Mutating a nanobody against a YecA family protein

The target was a YecA family protein from Pseudomonadota: MFDDANGPKLIYSKYGGPIEEDGITVEVRIYRLETSNEWTLEVVDDTGTSTVWEGTFSSDREAFIEFKLTVEEEGMVTFLNDPLDSEVAPVVRH

The starting nanobody, numbered sequentially along its chain, was: QVQLVESGGGLVQVGGSLRLSCVVSGSVDDDDDMGWYRQAPGKRREMVADILEDGDPFYAGSVKGRFTISRDNAKKTSYLQMNNVKPEDTGVYYCRLVADDNYWGQGTQVTVSS

Predicted starting complex, target first:
């Protein structure tokens, strides 16, 4: 039996939210289960395309740093939907 | 009560320099990271630079090589040195503190003129 009939809730980080850089806006979602110490990083572009890191982070700050490093190395364009695809599955990063 | 007070904004000529300051008053729990954001009329607020508690900086691509963020932890102050400014740098600049919560300043206007 689960220890809570409603299940654990998600905790969202203060580091997340809408972020615009170089004319591109994304929603940065950094979250964990309230029963977990591990954070998930997800980035959603303005069309709903989601990029999700498969690994977790030991702190929300480290997840945010990974987002910043990705933008520094690849640019905000890395999160945009490919214009040749009409429907895309979430992009998974390792 | 935590307050962030920006100063140093104003009119600057294209190619010129300006230094913004943000002083944090009050006490916060947790480690803190500081940053600068800007908003031009009719646009969303965009990130300009972040500086982590340990001094590691990050920059938006549009300002790399021209802007430098720094901090003085003893004075609870962050600085944004803006060099070689361009017309697209015009906007209201807000400082940000990420600690036990997100804190924002009231903003300071920077206007780049030709």
């Amino acid at each position: 039996m689960f220890d809570d009939a409603n299940g654990p809730k998600l905790i969202y980080s203060k580091y997340g939210g809408p972020i615009e850089e170089d004319g591109i806006t994304v929603e940065v979602r950094i979250y964990r289960l309230e029963t977990s110490n591990e954070w998930t990083l997800e980035v959603v572009d303005d069309t709903g395309t989601s990029t999700v890191w498969e690994g977790t982070f030991s702190s929300d700050r480290e997840a945010f740093i990974e987002f910043k490093l990705t933008v520094e190395e690849e640019g905000m364009v890395t999160f945009l939907n490919d214009p040749l695809d009409s429907e895309v599955a979430p992009v998974v990063r390792h | 009560q935590v307050q962030l007070v920006e100063s140093g904004g104003g009119l600057v000529q294209v190619g010129g320099s300006l230094r913004l300051s943000c002083v944090v008053s009050g006490s916060v729990d947790d480690d803190d990271d500081m940053g600068w954001y800007r908003q031009a009329p009719g646009k969303r607020r965009e990130m300009v630079a972040d500086i982590l508690e340990d001094g590691d900086p990050f920059y938006a691509g549009s300002v790399k090589g021209r802007f430098t963020i720094s901090r003085d932890n003893a004075k609870k102050t962050s600085y944004l040195q803006m060099n070689n400014v361009k017309p697209e740098d015009t906007g209201v600049y807000y400082c940000r503190l990420v600690a036990d919560d997100n804190y924002w300043g009231q903003g300071t206007q920077v206007t780049v003129s030709s």

All structures and binding effects described here came from computational prediction, not from experiments at the bench.

1. Predicted binding after V98Y was far better than that of the starting design. In CDR3, the valine had rested against target K14 and Y15, whereas the tyrosine packed against Y15 and the helix residue F64. Binder D50 also gained packing on target K68. The longer aromatic side chain probably helped by bridging two target rings. This variant became the template, the best design so far, on which further mutations were made.

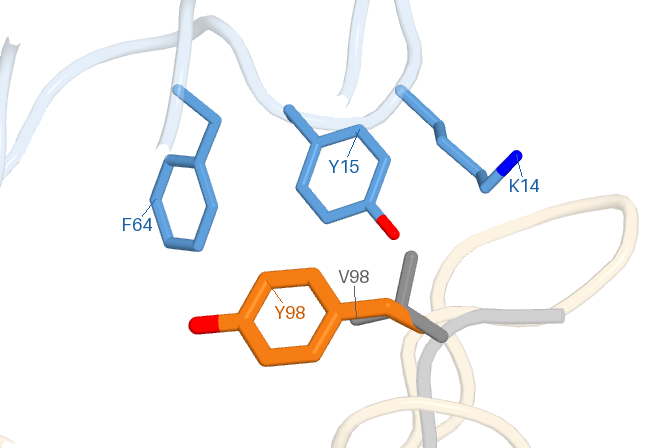
V98Y beside target K14, Y15 and F64, with the old side chain gray, the new one orange and the target residues blue. These views use one predicted model apiece and draw its polar contacts as dashes; only those that persist from model to model count as bonds in the text.

2. With L52D/A99S/N102G, the binder was expected to bind much less avidly, and no reliable pose emerged. In the template, L52 of CDR2 had packed against target I65, while A99 and N102 of CDR3 had hydrogen-bonded to target K14. Charge at a greasy contact and a missing asparagine side chain were both plausible costs, but this variant could not separate them.

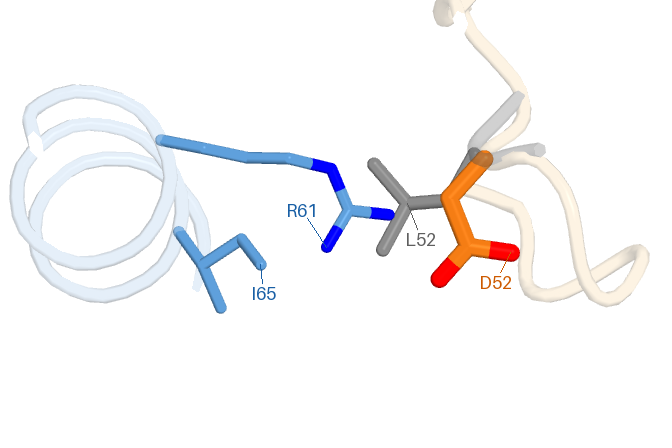
L52D near target R61 and I65, superimposed on the template's pose.

3. With D50I/F58M/Y59F in CDR2, the model had the binder falling far short of the template, with no dependable placement. D50 had formed a salt bridge with target K68, F58 had lain against K68 and L69, and Y59 had only grazed E21. Losing the ion pair, the ring at 58, or both could have undermined the hold on the helix.

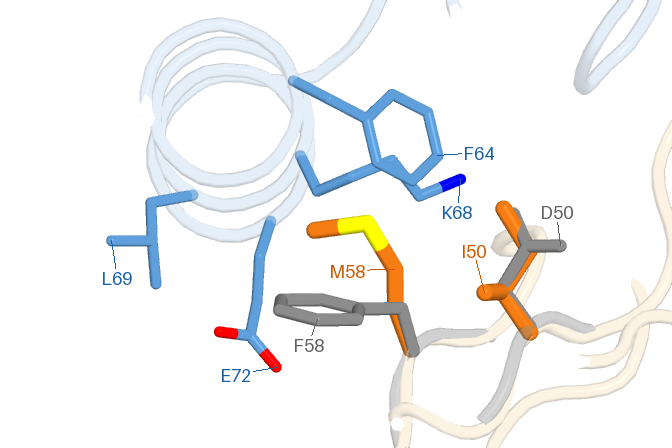
F58M and D50I near target F64, K68, L69 and E72, superimposed on the template's pose.

4. Relative to the template, L52D alone strongly disfavored complex formation in the prediction, leaving the pose uncertain. It was therefore enough to account for variant 2. Leucine had given target I65 a nonpolar partner, whereas aspartate would have to shed water there with little in return.

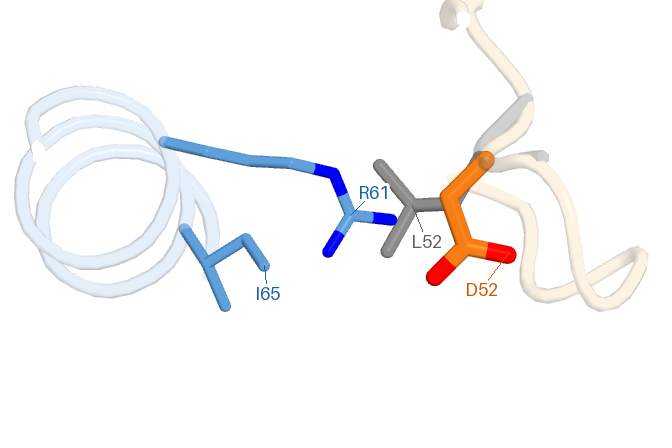
L52D against target I65 and R61, overlaid on the template complex.

5. Introducing D50R gave much looser predicted binding and no settled complex. The aspartate had both packed against target K68 and paired with its charge. Arginine probably replaced that attraction with repulsion, while adding bulk.

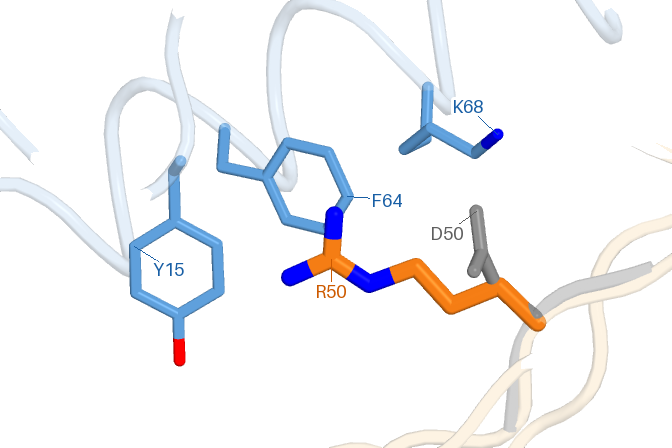
D50R near target Y15, F64 and K68, overlaid on the template complex.

6. Computed binding after L52K was far worse than the template's, without a trustworthy pose. Lysine's methylenes evidently could not stand in for leucine against target I65. Since both charges had now fared badly here, lost hydrophobic fit was a likelier explanation than the sign of the charge.

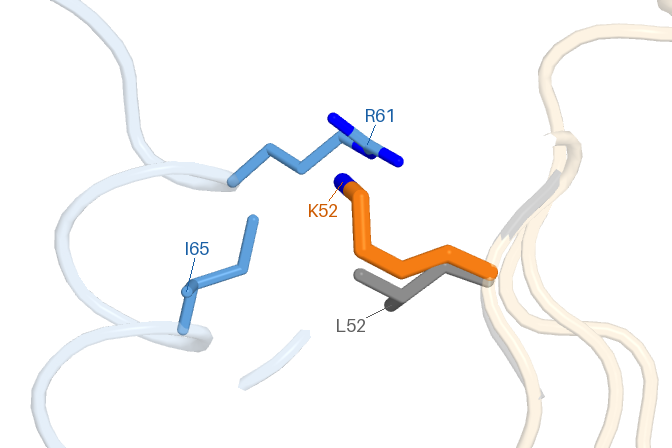
L52K beside target R61 and I65, placed in the template's pose.

7. With L52E/Y98P/A99S, the binder was predicted to hold the target far more weakly, and could not be placed reliably. Glutamate put charge where leucine had met target I65, and proline removed the ring that had met Y15 and F64. Serine could in principle have kept A99's backbone bond to target K14, so the other two mutations were the stronger suspects.

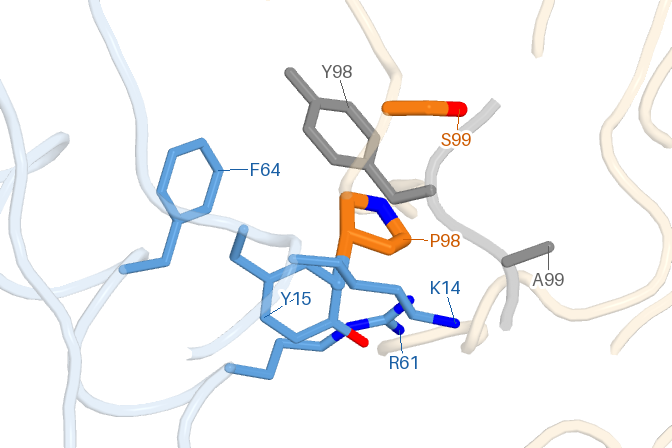
Y98P and A99S with target K14, Y15, R61 and F64.

8. With E53N/Y98F/D101S in place, the binder appeared in the model to outbind the template. Binder E53 had scarcely reached target R61, but N53 hydrogen-bonded to it. F98 kept the packing on target Y15 and F64, suggesting that the hydroxyl was dispensable, and S101 merely brushed K14, as D101 had. Elsewhere, binder D33 gained packing on R61, and binder R96 bonded to the K14 backbone. No single mutation could be credited, and all three were carried forward as the new template.

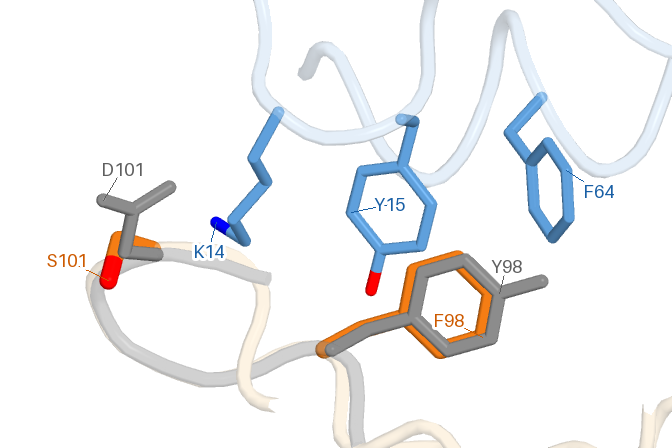
Y98F and D101S with target K14, Y15 and F64.

9. Against this template, D50Q/L52F/F98Y was computed to disfavor the complex heavily, yielding no credible pose. Tyrosine at 98 had already packed well on target Y15 and F64, so suspicion fell on CDR2. There, glutamine gave up the salt bridge to target K68, and phenylalanine put a larger, rigid group against I65.

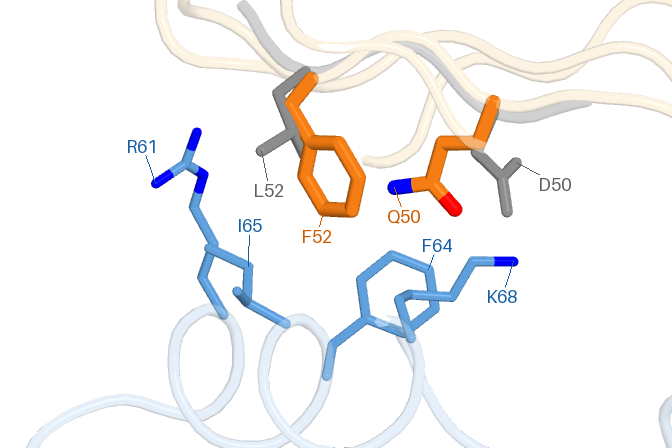
L52F and D50Q near target R61, F64, I65 and K68, superimposed on the template's pose.

10. Introducing D30T/F58Y/N102G loosened predicted binding greatly, and the pose became unreliable. D30 in CDR1 had made no lasting target contact. F58, however, had packed on target K68, L69 and E72, where an added hydroxyl might have fitted poorly. N102 had rested on target K14 and bonded to its backbone, which glycine had no side chain to do.

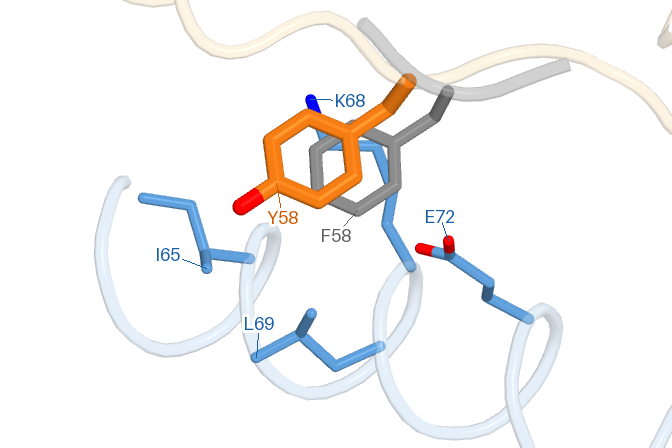
F58Y with target I65, K68, L69 and E72.

11. Modelled binding after L52W was much poorer than the template's, with no convincing placement. Tryptophan is hydrophobic, so nonpolar character alone was apparently insufficient against target I65. The site seemed to need leucine's size and shape as well.

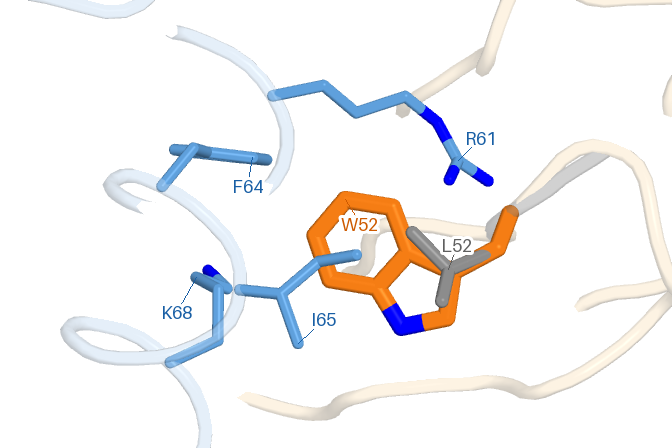
L52W near target R61, F64, I65 and K68, overlaid on the template complex.

12. With D50W/R96F/F98E, the binder was expected to bind far less avidly, and no firm pose was found. The mutations removed the salt bridge to target K68, the arginine that had bonded to the K14 backbone, and the ring against Y15 and F64. Any of these losses could have contributed.

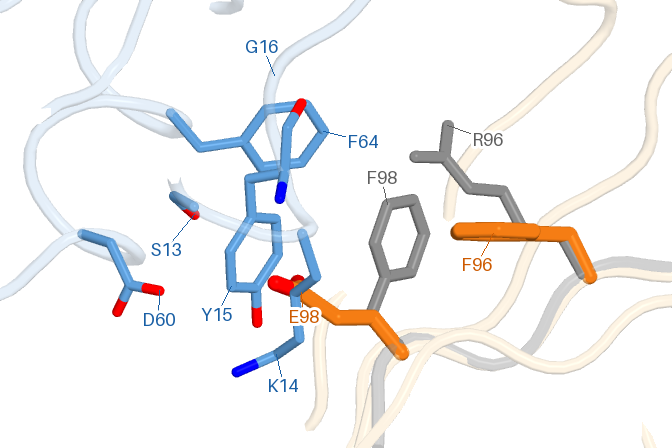
F98E and R96F near target K14, Y15 and F64, superimposed on the template's pose.

13. With F98V in place, the binder substantially underperformed the template in the prediction and lacked a reliable pose. This mirrored variant 1, consistent with valine being too short to span target Y15 and F64. The contacts did not explain why the starting design, also carrying valine, had nonetheless found a pose.

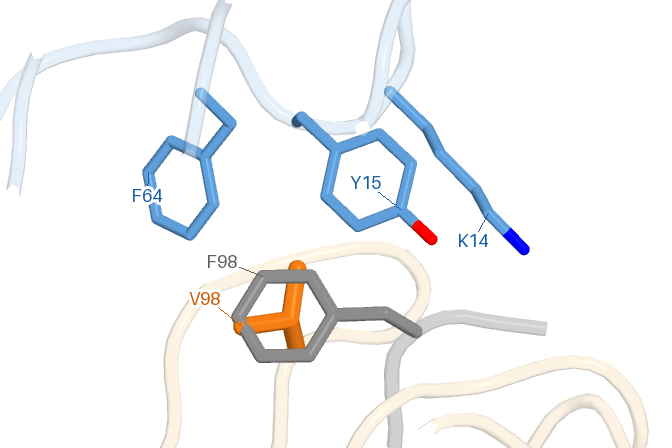
F98V beside target K14, Y15 and F64.

14. Relative to the template, D33R was predicted to disfavor complex formation sharply, leaving no well-defined complex. This CDR1 aspartate had hydrogen-bonded to target Y15 and had both packed against and salt-bridged to R61. Arginine would have set a long, positive side chain against another, probably repelling it.

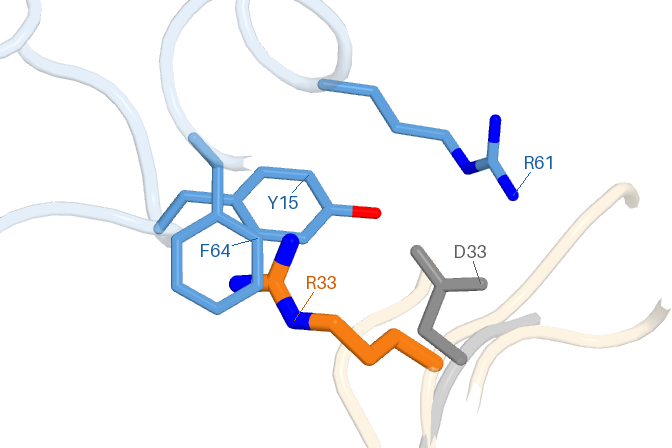
D33R near target Y15, R61 and F64, placed in the template's pose.

15. Introducing N53S/P57R/Y59M left predicted binding about the same. Serine kept the hydrogen bond to target R61. Binder P57 had only skimmed target E72, and arginine made no persistent contact, while M59 stayed as marginal to E21 as Y59 had been. These CDR2 positions seemed tolerant, but without a gain the template was retained.

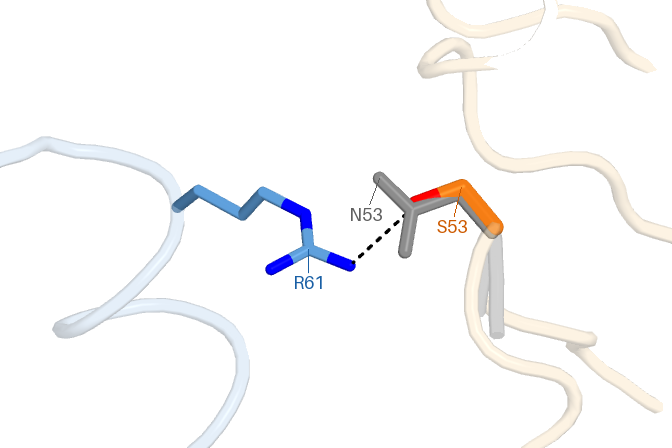
N53S beside target R61.

16. Computed binding after D50N/Y59V/N102V was far worse than the template's, and no pose could be trusted. Asparagine kept roughly the aspartate's shape but lacked its charge for target K68, and V102 could not offer a side-chain hydrogen bond to the K14 backbone. Y59 had hardly met the target, making it the least obvious cause.

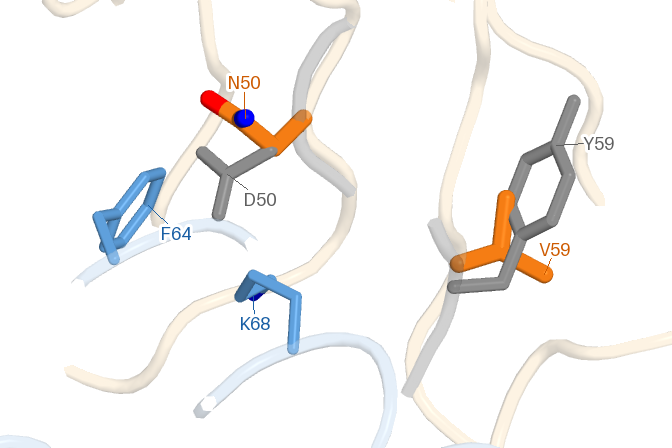
D50N and Y59V near target F64 and K68, overlaid on the template complex.

17. With L52D/F98V/S101D, the binder was predicted to bind much more weakly, again without a dependable placement. The first two mutations, each damaging alone, disturbed the packing on target I65 and on Y15 and F64. Little could be learned about position 101, which had made only glancing contact with target K14.

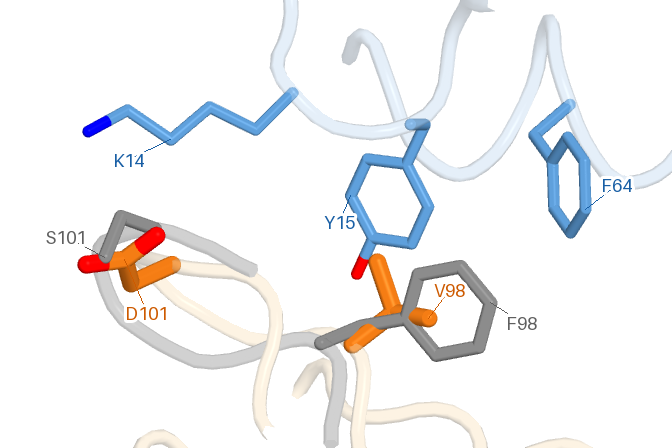
F98V and S101D with target K14, Y15 and F64.

18. With D33W/R96Y/D100E in place, the modelled binder underperformed the template and adopted a different pose. W33 packed on target Y15, R61 and I65 but lost the aspartate's hydrogen bond and salt bridge. Y96 lay against I65 instead of bonding to the K14 backbone, and E100 lost D100's faint contact with K14. The new packing apparently did not repay the lost polar interactions.

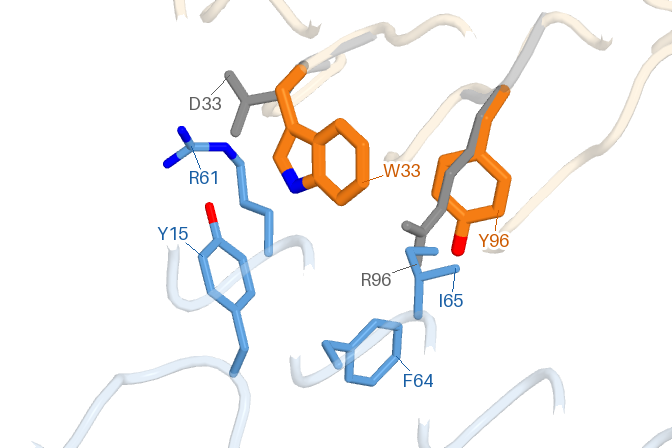
D33W and R96Y with target Y15, R61, F64 and I65, the template binder superimposed on the new pose.

The best design overall was variant 8, which differed from the start by E53N/V98F/D101S: QVQLVESGGGLVQVGGSLRLSCVVSGSVDDDDDMGWYRQAPGKRREMVADILNDGDPFYAGSVKGRFTISRDNAKKTSYLQMNNVKPEDTGVYYCRLFADSNYWGQGTQVTVSS

It was predicted to bind far better than the starting nanobody, although confidence in its interface was only moderate.

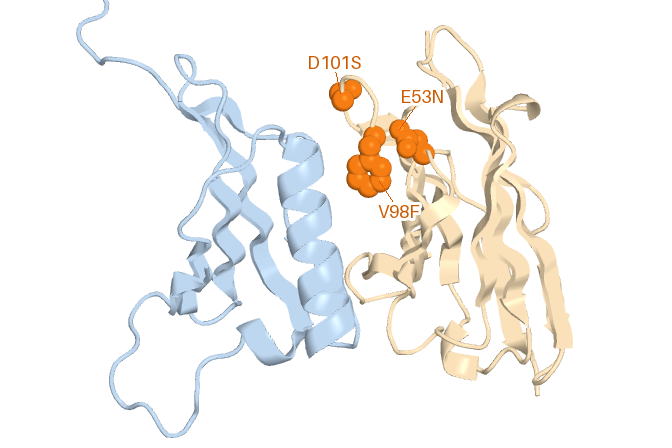
The final complex, with the target pale blue, the binder pale orange and the side chains changed from the start as orange spheres.

For this target, the predictions favored an aromatic ring at binder position 98 across target Y15 and F64, leucine at 52 against I65, and aspartates at 33 and 50 to pair with R61 and K68. Single mutations supported each of these choices. Less direct evidence favored phenylalanine at 58 along K68, L69 and E72, a small polar residue at 53 for R61, and R96 and N102 for the K14 backbone. The binder's framework also met the target, notably through a backbone bond from M47 to the strand residue E20, but was never varied. The changes to avoid, according to the predictions, were positive charge at 33 or 50, charge or bulk at 52, and loss of the ring at 98.